Engineer: The target is a YqgE/AlgH family protein from Persicobacter, possibly a single domain of it: MDFLSFENTLKPQSGDLLLAVPYLGDEHFERSVVLLVDHSEEETIGFTLNKPSVLSLEDVVSFHASSISLPLFIGGPVQQDTLHIIHAKEDARSAKIEVNKQIYWCADYEGLLREIEVEQGMQEQVRFFLGYSGWGKGQLEAELEGNSWIICRNVTKEMIFNVAPENLWAHILTEMGGKYKMFANYPLDPRMN

The starting minibinder is: QIDLYLKLVKIMKNGNFDDELKKLMEELSKETGMSIEDAKKIVRLLVRRFRKENGKFIPPPFR

Here is the predicted structure of the unmutated complex.
């Protein structure tokens, strides 16, 4: 498949999205979208953006805006008893690490929660995760060589935060255009289409 | 109930618990006949009890 070969030459970096390649002829596959928040030769850390938890934020932290039930996602299988936050608020006062030019990894969750409580609509640019996905040395590169992932680069806050999680995978592929649109229409179960 | 909470505590002490919480919700719904949404509400209340008794979820040290 020539339209996948372009993606196999990219080396992953922080701020990239990994999109699970659809498996033709297999009824068991997942349409996951993973944001890479840290990448080095020894370790890569990512958060799956579109896997809802059975829990909400108020179940795992004391949140002072008592009527707000904020969505919680499973970032990955590792350490699901830890809370991680990404956001697109460049002028946030809470400490943060730049993931890319528009996306930040929060370093001060209590500070960020206070900002969300006082700024109307800020929660729309924030996503909360339990746990993370990790790759050891060479592991992600081997998965890319095996065509398990499509890399999406130059990720914007609109690509992440302006799309419902259940639509995210297909939306990103459509935004990538060209041959990637073909994947966007691929059914989760081939028998259903 | 005491048995349900003890099951939940064992699940929550595993670092990869979300799938096991889903299974617990399904088991509770099946055993009692309640809807899955009602089972979810009960399990979520028990998670909040666990958090209160055992501490809060915390972010890992910044990398």
């Amino acid at each position: 498949m020539d339209f996948l070969s372009f993606e196999n030459t990219l080396k992953p970096q922080s701020g990239d999205l990994l999109l699970a390649v659809p498996y033709l002829g297999d009824e068991h596959f997942e349409r996951s979208v993973v944001l890479l928040v840290d990448h080095s030769e020894e370790e890569t850390i990512g958060f799956t953006l579109n896997k809802p938890s059975v829990l909400s934020l108020e179940d795992v932290v004391s949140f002072h805006a008592s009527s707000i039930s904020l969505p919680l996602f499973i970032g990955g299988p590792v350490q699901q008893d830890t809370l991680h936050i990404i956001h697109a608020k460049e002028d946030a006062r809470s400490a943060k690490i730049e993931v890319n030019k528009q996306i930040y990894w929060c370093a001060d969750y209590e500070g960020l929660l206070r900002e969300i409580e006082v700024e109307q609509g800020m929660q729309e640019q924030v996503r909360f995760f339990l746990g993370y996905s990790g790759w050891g040395k060479g592991q992600l590169e081997a998965e890319l060589e095996g065509n398990s992932w499509i890399i999406c680069r130059n990720v914007t806050k609109e690509m992440i935060f302006n799309v419902a999680p259940e639509n995210l995978w297909a939306h990103i592929l459509t935004e990538m255009g060209g041959k990637y649109k073909m994947f966007a229409n691929y059914p989760l179960d081939p028998r259903m289409n | 109930q005491i048995d349900l909470y003890l099951k939940l505590v064992k699940i929550m002490k595993n670092g990869n618990f979300d799938d096991e919480l889903k299974k617990l919700m399904e088991e509770l719904s099946k055993e009692t006949g309640m809807s899955i949404e009602d089972a979810k509400k009960i399990v979520r209340l028990l998670v909040r009890r666990f958090r209160k008794e055992n501490g809060k979820f915390i972010p890992p040290p910044f990398r």

All structures and binding changes here are computed predictions, and none has been confirmed by measurement.

The first trial puts glutamine in place of the binder's Met25, in helix 2. How does it fare?

Analyst: It is a large predicted loss, so the starting design remains the running best. Met25 rests against the target's Val54, whereas glutamine hardly reaches it, and the binder's Arg44 also loses its hydrogen bond to the target's Ser56. A polar amide is probably a poor cover for that greasy valine.

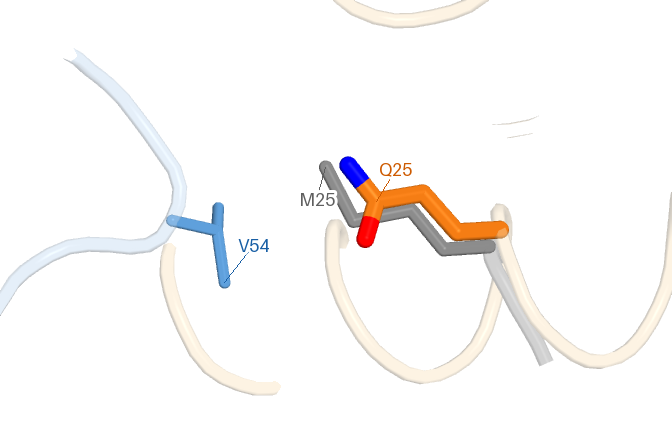
Glutamine in place of Met25 near the target's Val54, with the old side chain gray, the new one orange and target residues blue. Each close-up shows one of several predicted models, with close polar atoms joined by dashes; only those that persist from model to model count as bonds in the text.

Engineer: What about glutamate in place of Lys40 with serine in place of Val47, both in the binder's helix 3?

Analyst: The pair scores far below the running best and is dropped. No reliable bound arrangement emerges, so I can only describe what is given up: Lys40 grazes the target's Val54, and Val47 sits against its Leu55. Losing hydrophobic packing could hurt, as could adding negative charge near the target's acidic Glu58 and Asp59.

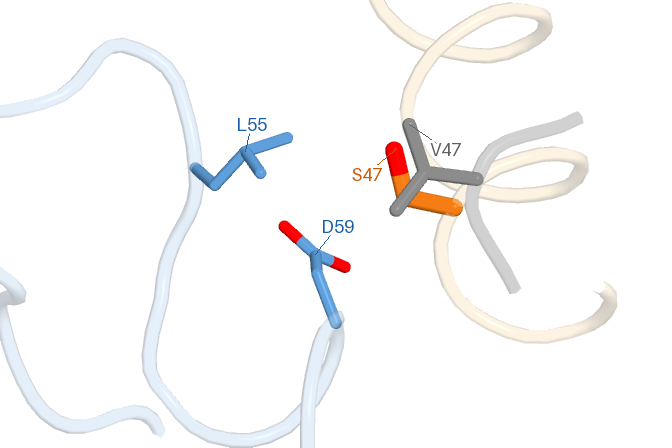
Serine in place of Val47, with the target's Leu55 and Asp59.

Engineer: And isoleucine in place of the binder's Asp18, in helix 2?

Analyst: That makes a poorer predicted binder, and the aspartate stays. Asp18 hydrogen-bonds to the target's Ser53 and the backbone of its Val54. Isoleucine makes neither bond, though it keeps the main-chain bond to the target's Gln80 and adds packing on that residue and Leu130. The extra packing apparently cannot replace a polar partner for the target's Ser53.

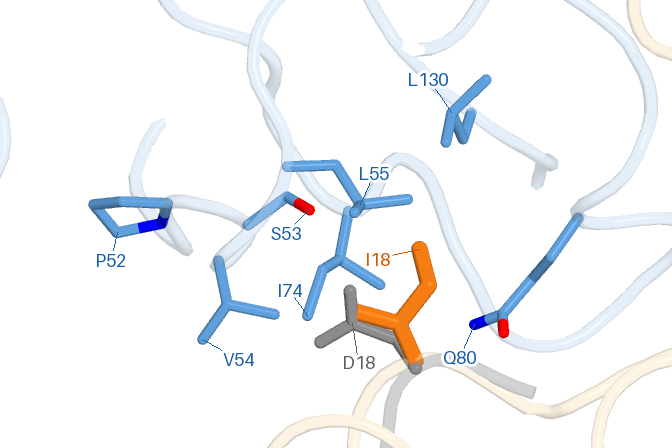
Isoleucine in place of Asp18, with target residues including Ser53, Val54, Ile74 and Gln80.

Engineer: Suppose the binder has leucine in place of Lys22, in helix 2, and arginine in place of Phe57, in the tail loop?

Analyst: The predicted loss is large, and neither mutation is kept. Lys22 lies against the target's Val54, and Phe57 against its Val60 and Asp81. Burying a charge beside that second valine could be costly, but the modelled complex is too uncertain to blame either change.

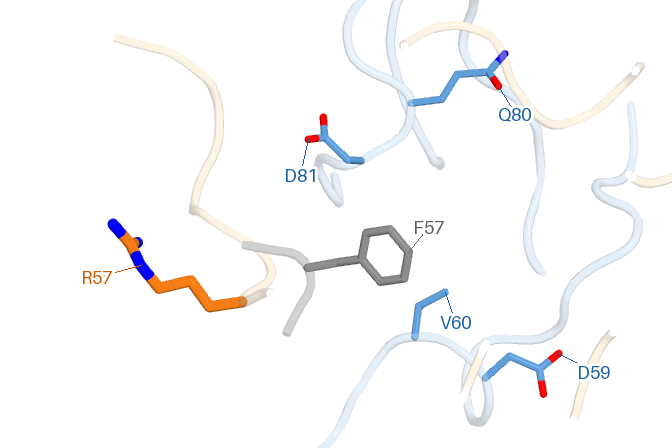
Arginine in place of Phe57, with the target's Asp59, Val60, Gln80 and Asp81.

Engineer: What does lysine in place of Pro59 do in the same binder loop?

Analyst: It gives a predicted gain and becomes the running best. Proline leans on the target's Tyr109, whereas lysine turns to its Asp81, making a salt bridge and a backbone-to-backbone hydrogen bond. Lysine supplies both a positive charge and the backbone NH that proline lacks, which plausibly explains the gain. The binder's Phe62 also settles on the target's Trp105, while its Arg48 loses a salt bridge to the target's Glu58.

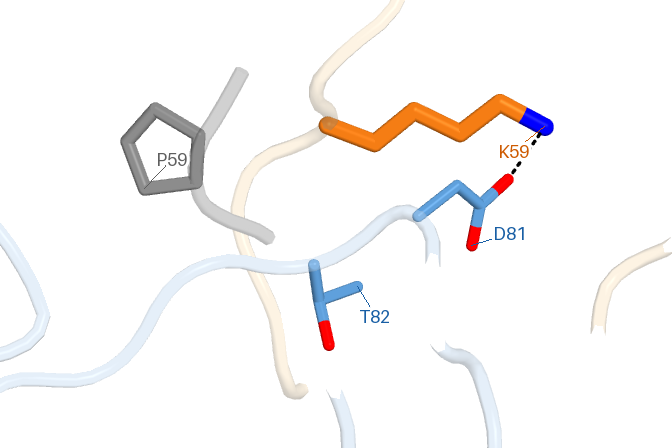
Lysine in place of Pro59, with the old binder laid onto the new pose beside the target's Asp81 and Thr82.

Engineer: With Lys59 carried forward, how about threonine in place of the binder's Phe17, in helix 2?

Analyst: It scores far below the running best and is discarded. The ring packs against the target's Gln80 and Leu130, while threonine keeps only the main-chain bond to Gln80. The binder's Gly15 and Asn16 lose their hydrogen bonds to that glutamine too, suggesting that the ring holds the neighbouring loop in position.

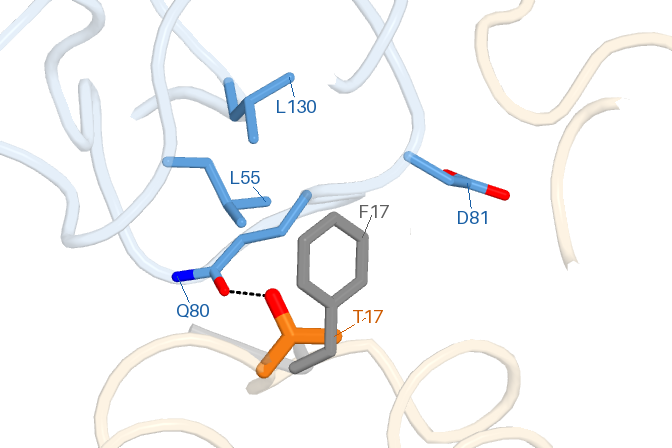
Threonine in place of Phe17, with the target's Leu55, Gln80, Asp81 and Leu130.

Engineer: Next come two binder loop mutations, arginine in place of Asn16 and methionine in place of Phe57.

Analyst: Together they make a much poorer predicted binder, so both are left behind. Arginine still touches the target's Pro77 but lacks asparagine's hydrogen bond to its Gln80. Methionine, like the ring, rests on the target's Val60. The missing bond is the more visible suspect, though the two effects cannot be separated.

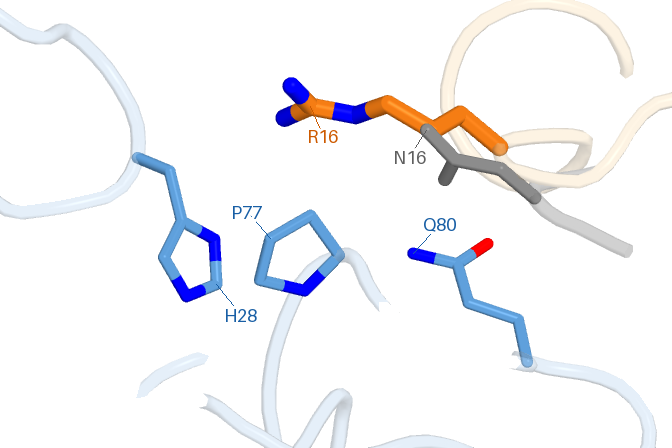
Arginine in place of Asn16, with the target's His28, Pro77 and Gln80.

Engineer: How does tryptophan in place of the binder's Arg44, in helix 3, compare?

Analyst: A large predicted loss rules it out, with no dependable placement of the binder. Arg44 hydrogen-bonds to the target's Ser56 and forms salt bridges with its Glu58 and Asp59. A bulky, neutral ring cannot make those charge pairs, which is the likely problem.

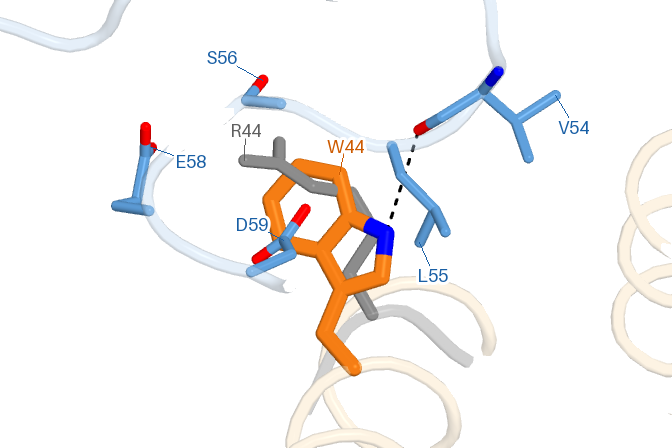
Tryptophan in place of Arg44, with target residues including Ser56, Glu58 and Asp59.

Engineer: What about arginine in place of the binder's loop residue Gly15, plus lysine in place of Arg51 in helix 3?

Analyst: The pair scores about level with the running best, which stands. Arg15 keeps the backbone bond to the target's Gln80 and adds a salt bridge to its Asp81. Lys51 preserves the hydrogen bonds to the backbone of the target's Glu58 and Val61. Both may be tolerated, or their effects may cancel.

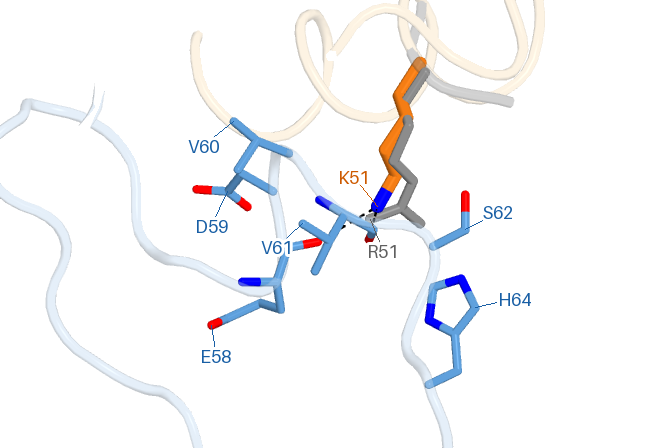
Lysine in place of Arg51, with target residues including Glu58, Asp59, Val60 and Val61.

Engineer: And glutamine in place of the binder's Asp18, with serine in place of Pro60 in its tail?

Analyst: Predicted binding is essentially unchanged, and neither is adopted. Glutamine loses the bond to the target's Val54 backbone but, unlike isoleucine, keeps the one to its Ser53. Serine trades proline's faint contact with the target's Thr82 for a hydrogen bond to the backbone of its Ala107. The exchanges may simply balance.

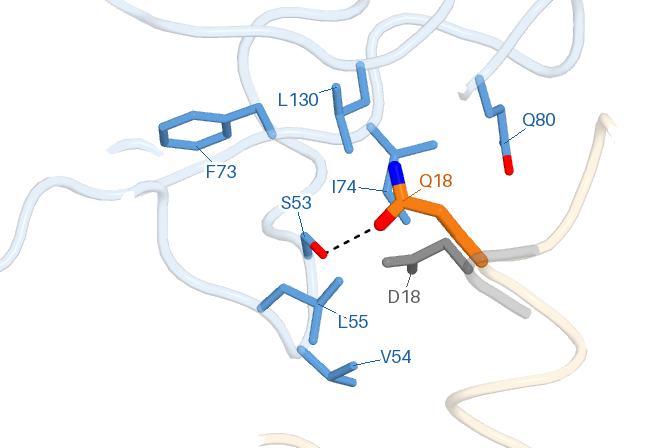
Glutamine in place of Asp18, with target residues including Ser53, Val54, Ile74 and Gln80.

Engineer: What happens with arginine in place of the binder's Lys40?

Analyst: It scores about the same, so lysine stays. Arginine reaches the target's Val54 more fully, packing on it and hydrogen-bonding to its backbone. These added contacts bring no evident predicted benefit.

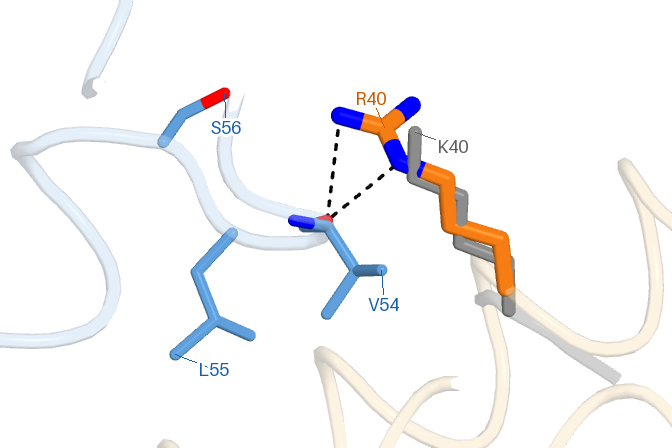
Arginine in place of Lys40, with the target's Val54, Leu55 and Ser56.

Engineer: How about asparagine in place of the binder's Pro60?

Analyst: This is a better predicted binder and takes over as the running best. Where proline only brushes the target's Thr82, asparagine lies against its Tyr109, and the binder's Asn16 gains packing on the target's Gln80. The amide may suit the tyrosine's ring. Removing proline may not be enough by itself, since the pair containing serine gave no gain.

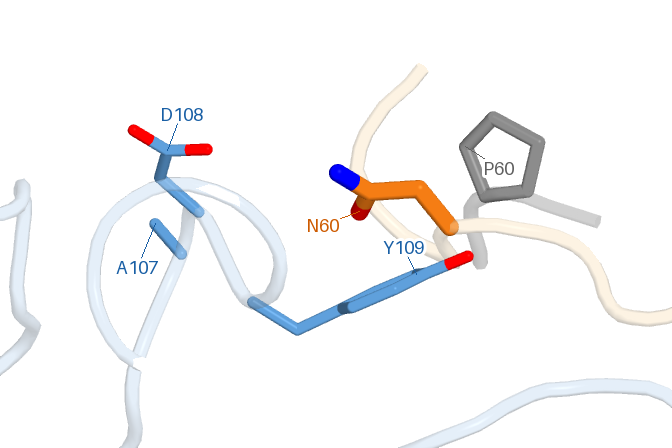
Asparagine in place of Pro60, with the target's Ala107, Asp108 and Tyr109.

Engineer: The binder now carries Lys59 and Asn60. What if it takes aspartate in place of Asn16 and, in the tail, leucine in place of Phe62?

Analyst: That is a predicted loss, and both are set aside. Aspartate keeps the hydrogen bond to the target's Gln80 but stops packing on it and on Pro77. Phe62 spans the target's Ile97, Trp105 and Ala107, whereas leucine reaches only the alanine. Thinner packing at either site could be responsible.

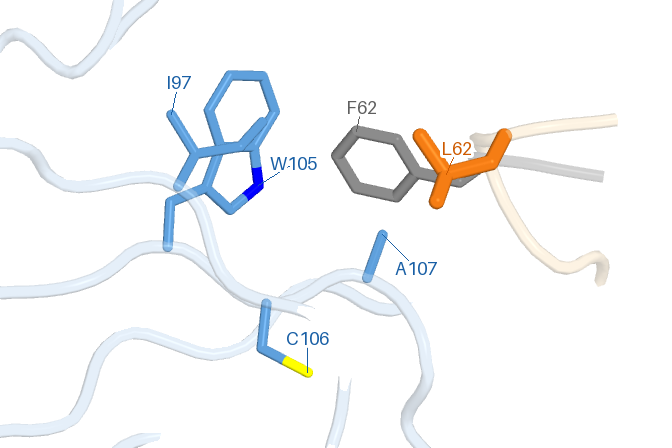
Leucine in place of Phe62, with the target's Ile97, Trp105, Cys106 and Ala107.

Engineer: And leucine in place of the binder's Phe17, together with tryptophan in place of Arg44?

Analyst: They score far below the running best and go no further. No trustworthy complex is predicted. Phe17's packing on the target's Gln80 and Leu130 is at stake, as are Arg44's salt bridges. The tryptophan alone already caused a large predicted loss, so this says little about leucine.

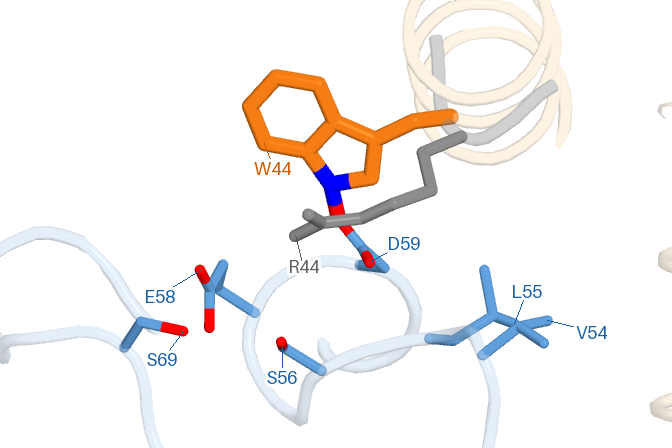
Tryptophan in place of Arg44, with target residues including Leu55, Ser56, Glu58 and Asp59.

Engineer: What of lysine in place of the binder's Met25, with tyrosine in place of Arg48 in helix 3?

Analyst: The result is a poorer predicted binder, so the running best holds. Neither new residue keeps a stable contact: the packing on the target's Val54 goes, as does the salt bridge to its Asp59. As with glutamine at position 25, the binder's Arg44 lets go of the target's Ser56. Either mutation could contribute.

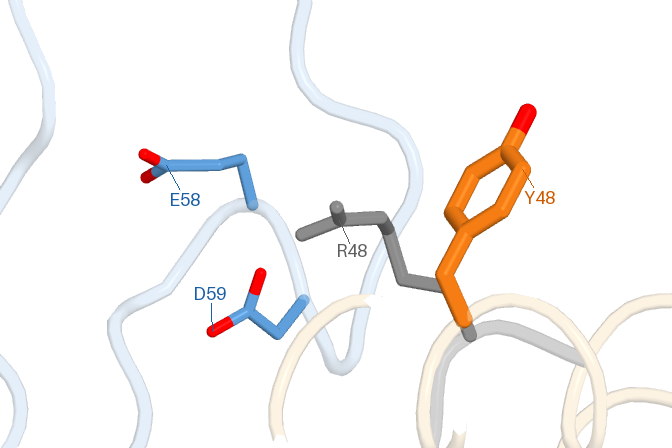
Tyrosine in place of Arg48, with the target's Glu58 and Asp59.

Engineer: How does asparagine in place of Ile58 fare in the binder's tail?

Analyst: It scores below the running best, and isoleucine stays. Ile58 nestles among the target's Val60, Val61, Asp81 and Leu83, while asparagine leaves that site and just skims its Tyr109. The binder's Lys59 also loses its backbone bond to the target's Asp81. A hydrophobic side chain here seems to anchor the tail.

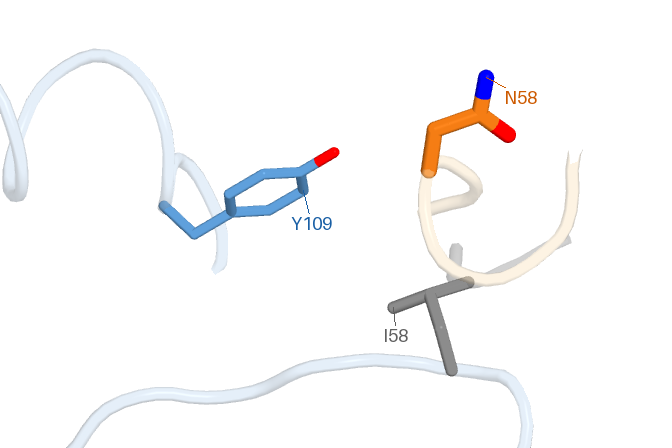
Asparagine in place of Ile58, with the old binder laid onto the new pose beside the target's Tyr109.

Engineer: What about leucine in place of the binder's Phe57 and methionine in place of its Ile58?

Analyst: There is no clear predicted change, and the pair is not kept. Leucine still covers the target's Val60. Methionine retains isoleucine's contacts, reaches the target's Leu130 and adds a main-chain bond to its Tyr109. This suggests that these positions accept more than one hydrophobic shape.

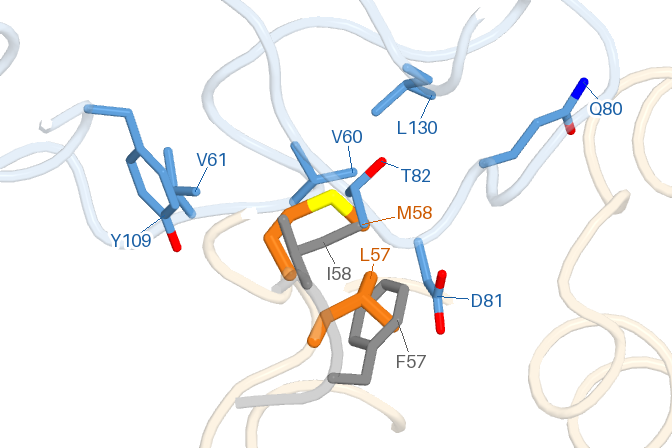
Leucine in place of Phe57 and methionine in place of Ile58, with target residues including Val60, Val61, Tyr109 and Leu130.

Engineer: And glutamate in place of the binder's Asp18, with glutamine in place of Lys40?

Analyst: The pair brings a predicted gain and becomes the running best. The longer glutamate keeps aspartate's hydrogen bonds and adds packing on the target's Val54. Gln40 packs on the same valine and bonds to its backbone. Arginine made those contacts without a gain, so they may not be the explanation, but neither mutation appears alone and the credit cannot be assigned.

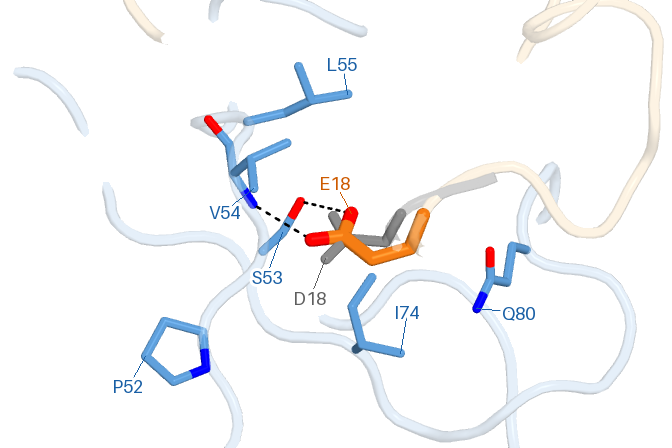
Glutamate in place of Asp18, with target residues including Ser53, Val54, Ile74 and Gln80.

Engineer: Which design is best overall?

Analyst: The one carrying Glu18, Gln40, Lys59 and Asn60. It scores far above the start and has a confidently predicted interface. Its sequence is: QIDLYLKLVKIMKNGNFEDELKKLMEELSKETGMSIEDAQKIVRLLVRRFRKENGKFIKNPFR

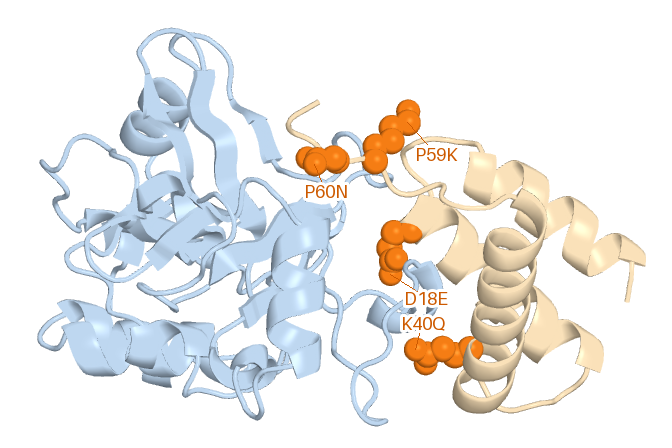
The whole final complex, with the target pale blue, the binder pale orange and side chains that differ from the start as orange spheres.

Engineer: So what does this target want from a binder?

Analyst: Around the target's Gln80 and Leu130, the predictions favor the binder's Phe17, with Asn16 beside it. They favor a hydrogen-bonding side chain at binder position 18 for the target's Ser53, best seen as glutamate paired with Gln40, and hydrophobic Met25 against the target's Val54. The target's acidic Glu58 and Asp59 suit positive charge, from the binder's Arg44 and probably Arg48.

In the binder's tail, they favor hydrophobic residues at 57 and 58, Lys59 for the target's Asp81, Asn60 against its Tyr109, and probably an aromatic at 62 for its Trp105. They disfavor polar replacements at binder positions 17, 25 and 58, isoleucine at 18 and tryptophan at 44. Extra contacts alone are no guarantee of a predicted gain.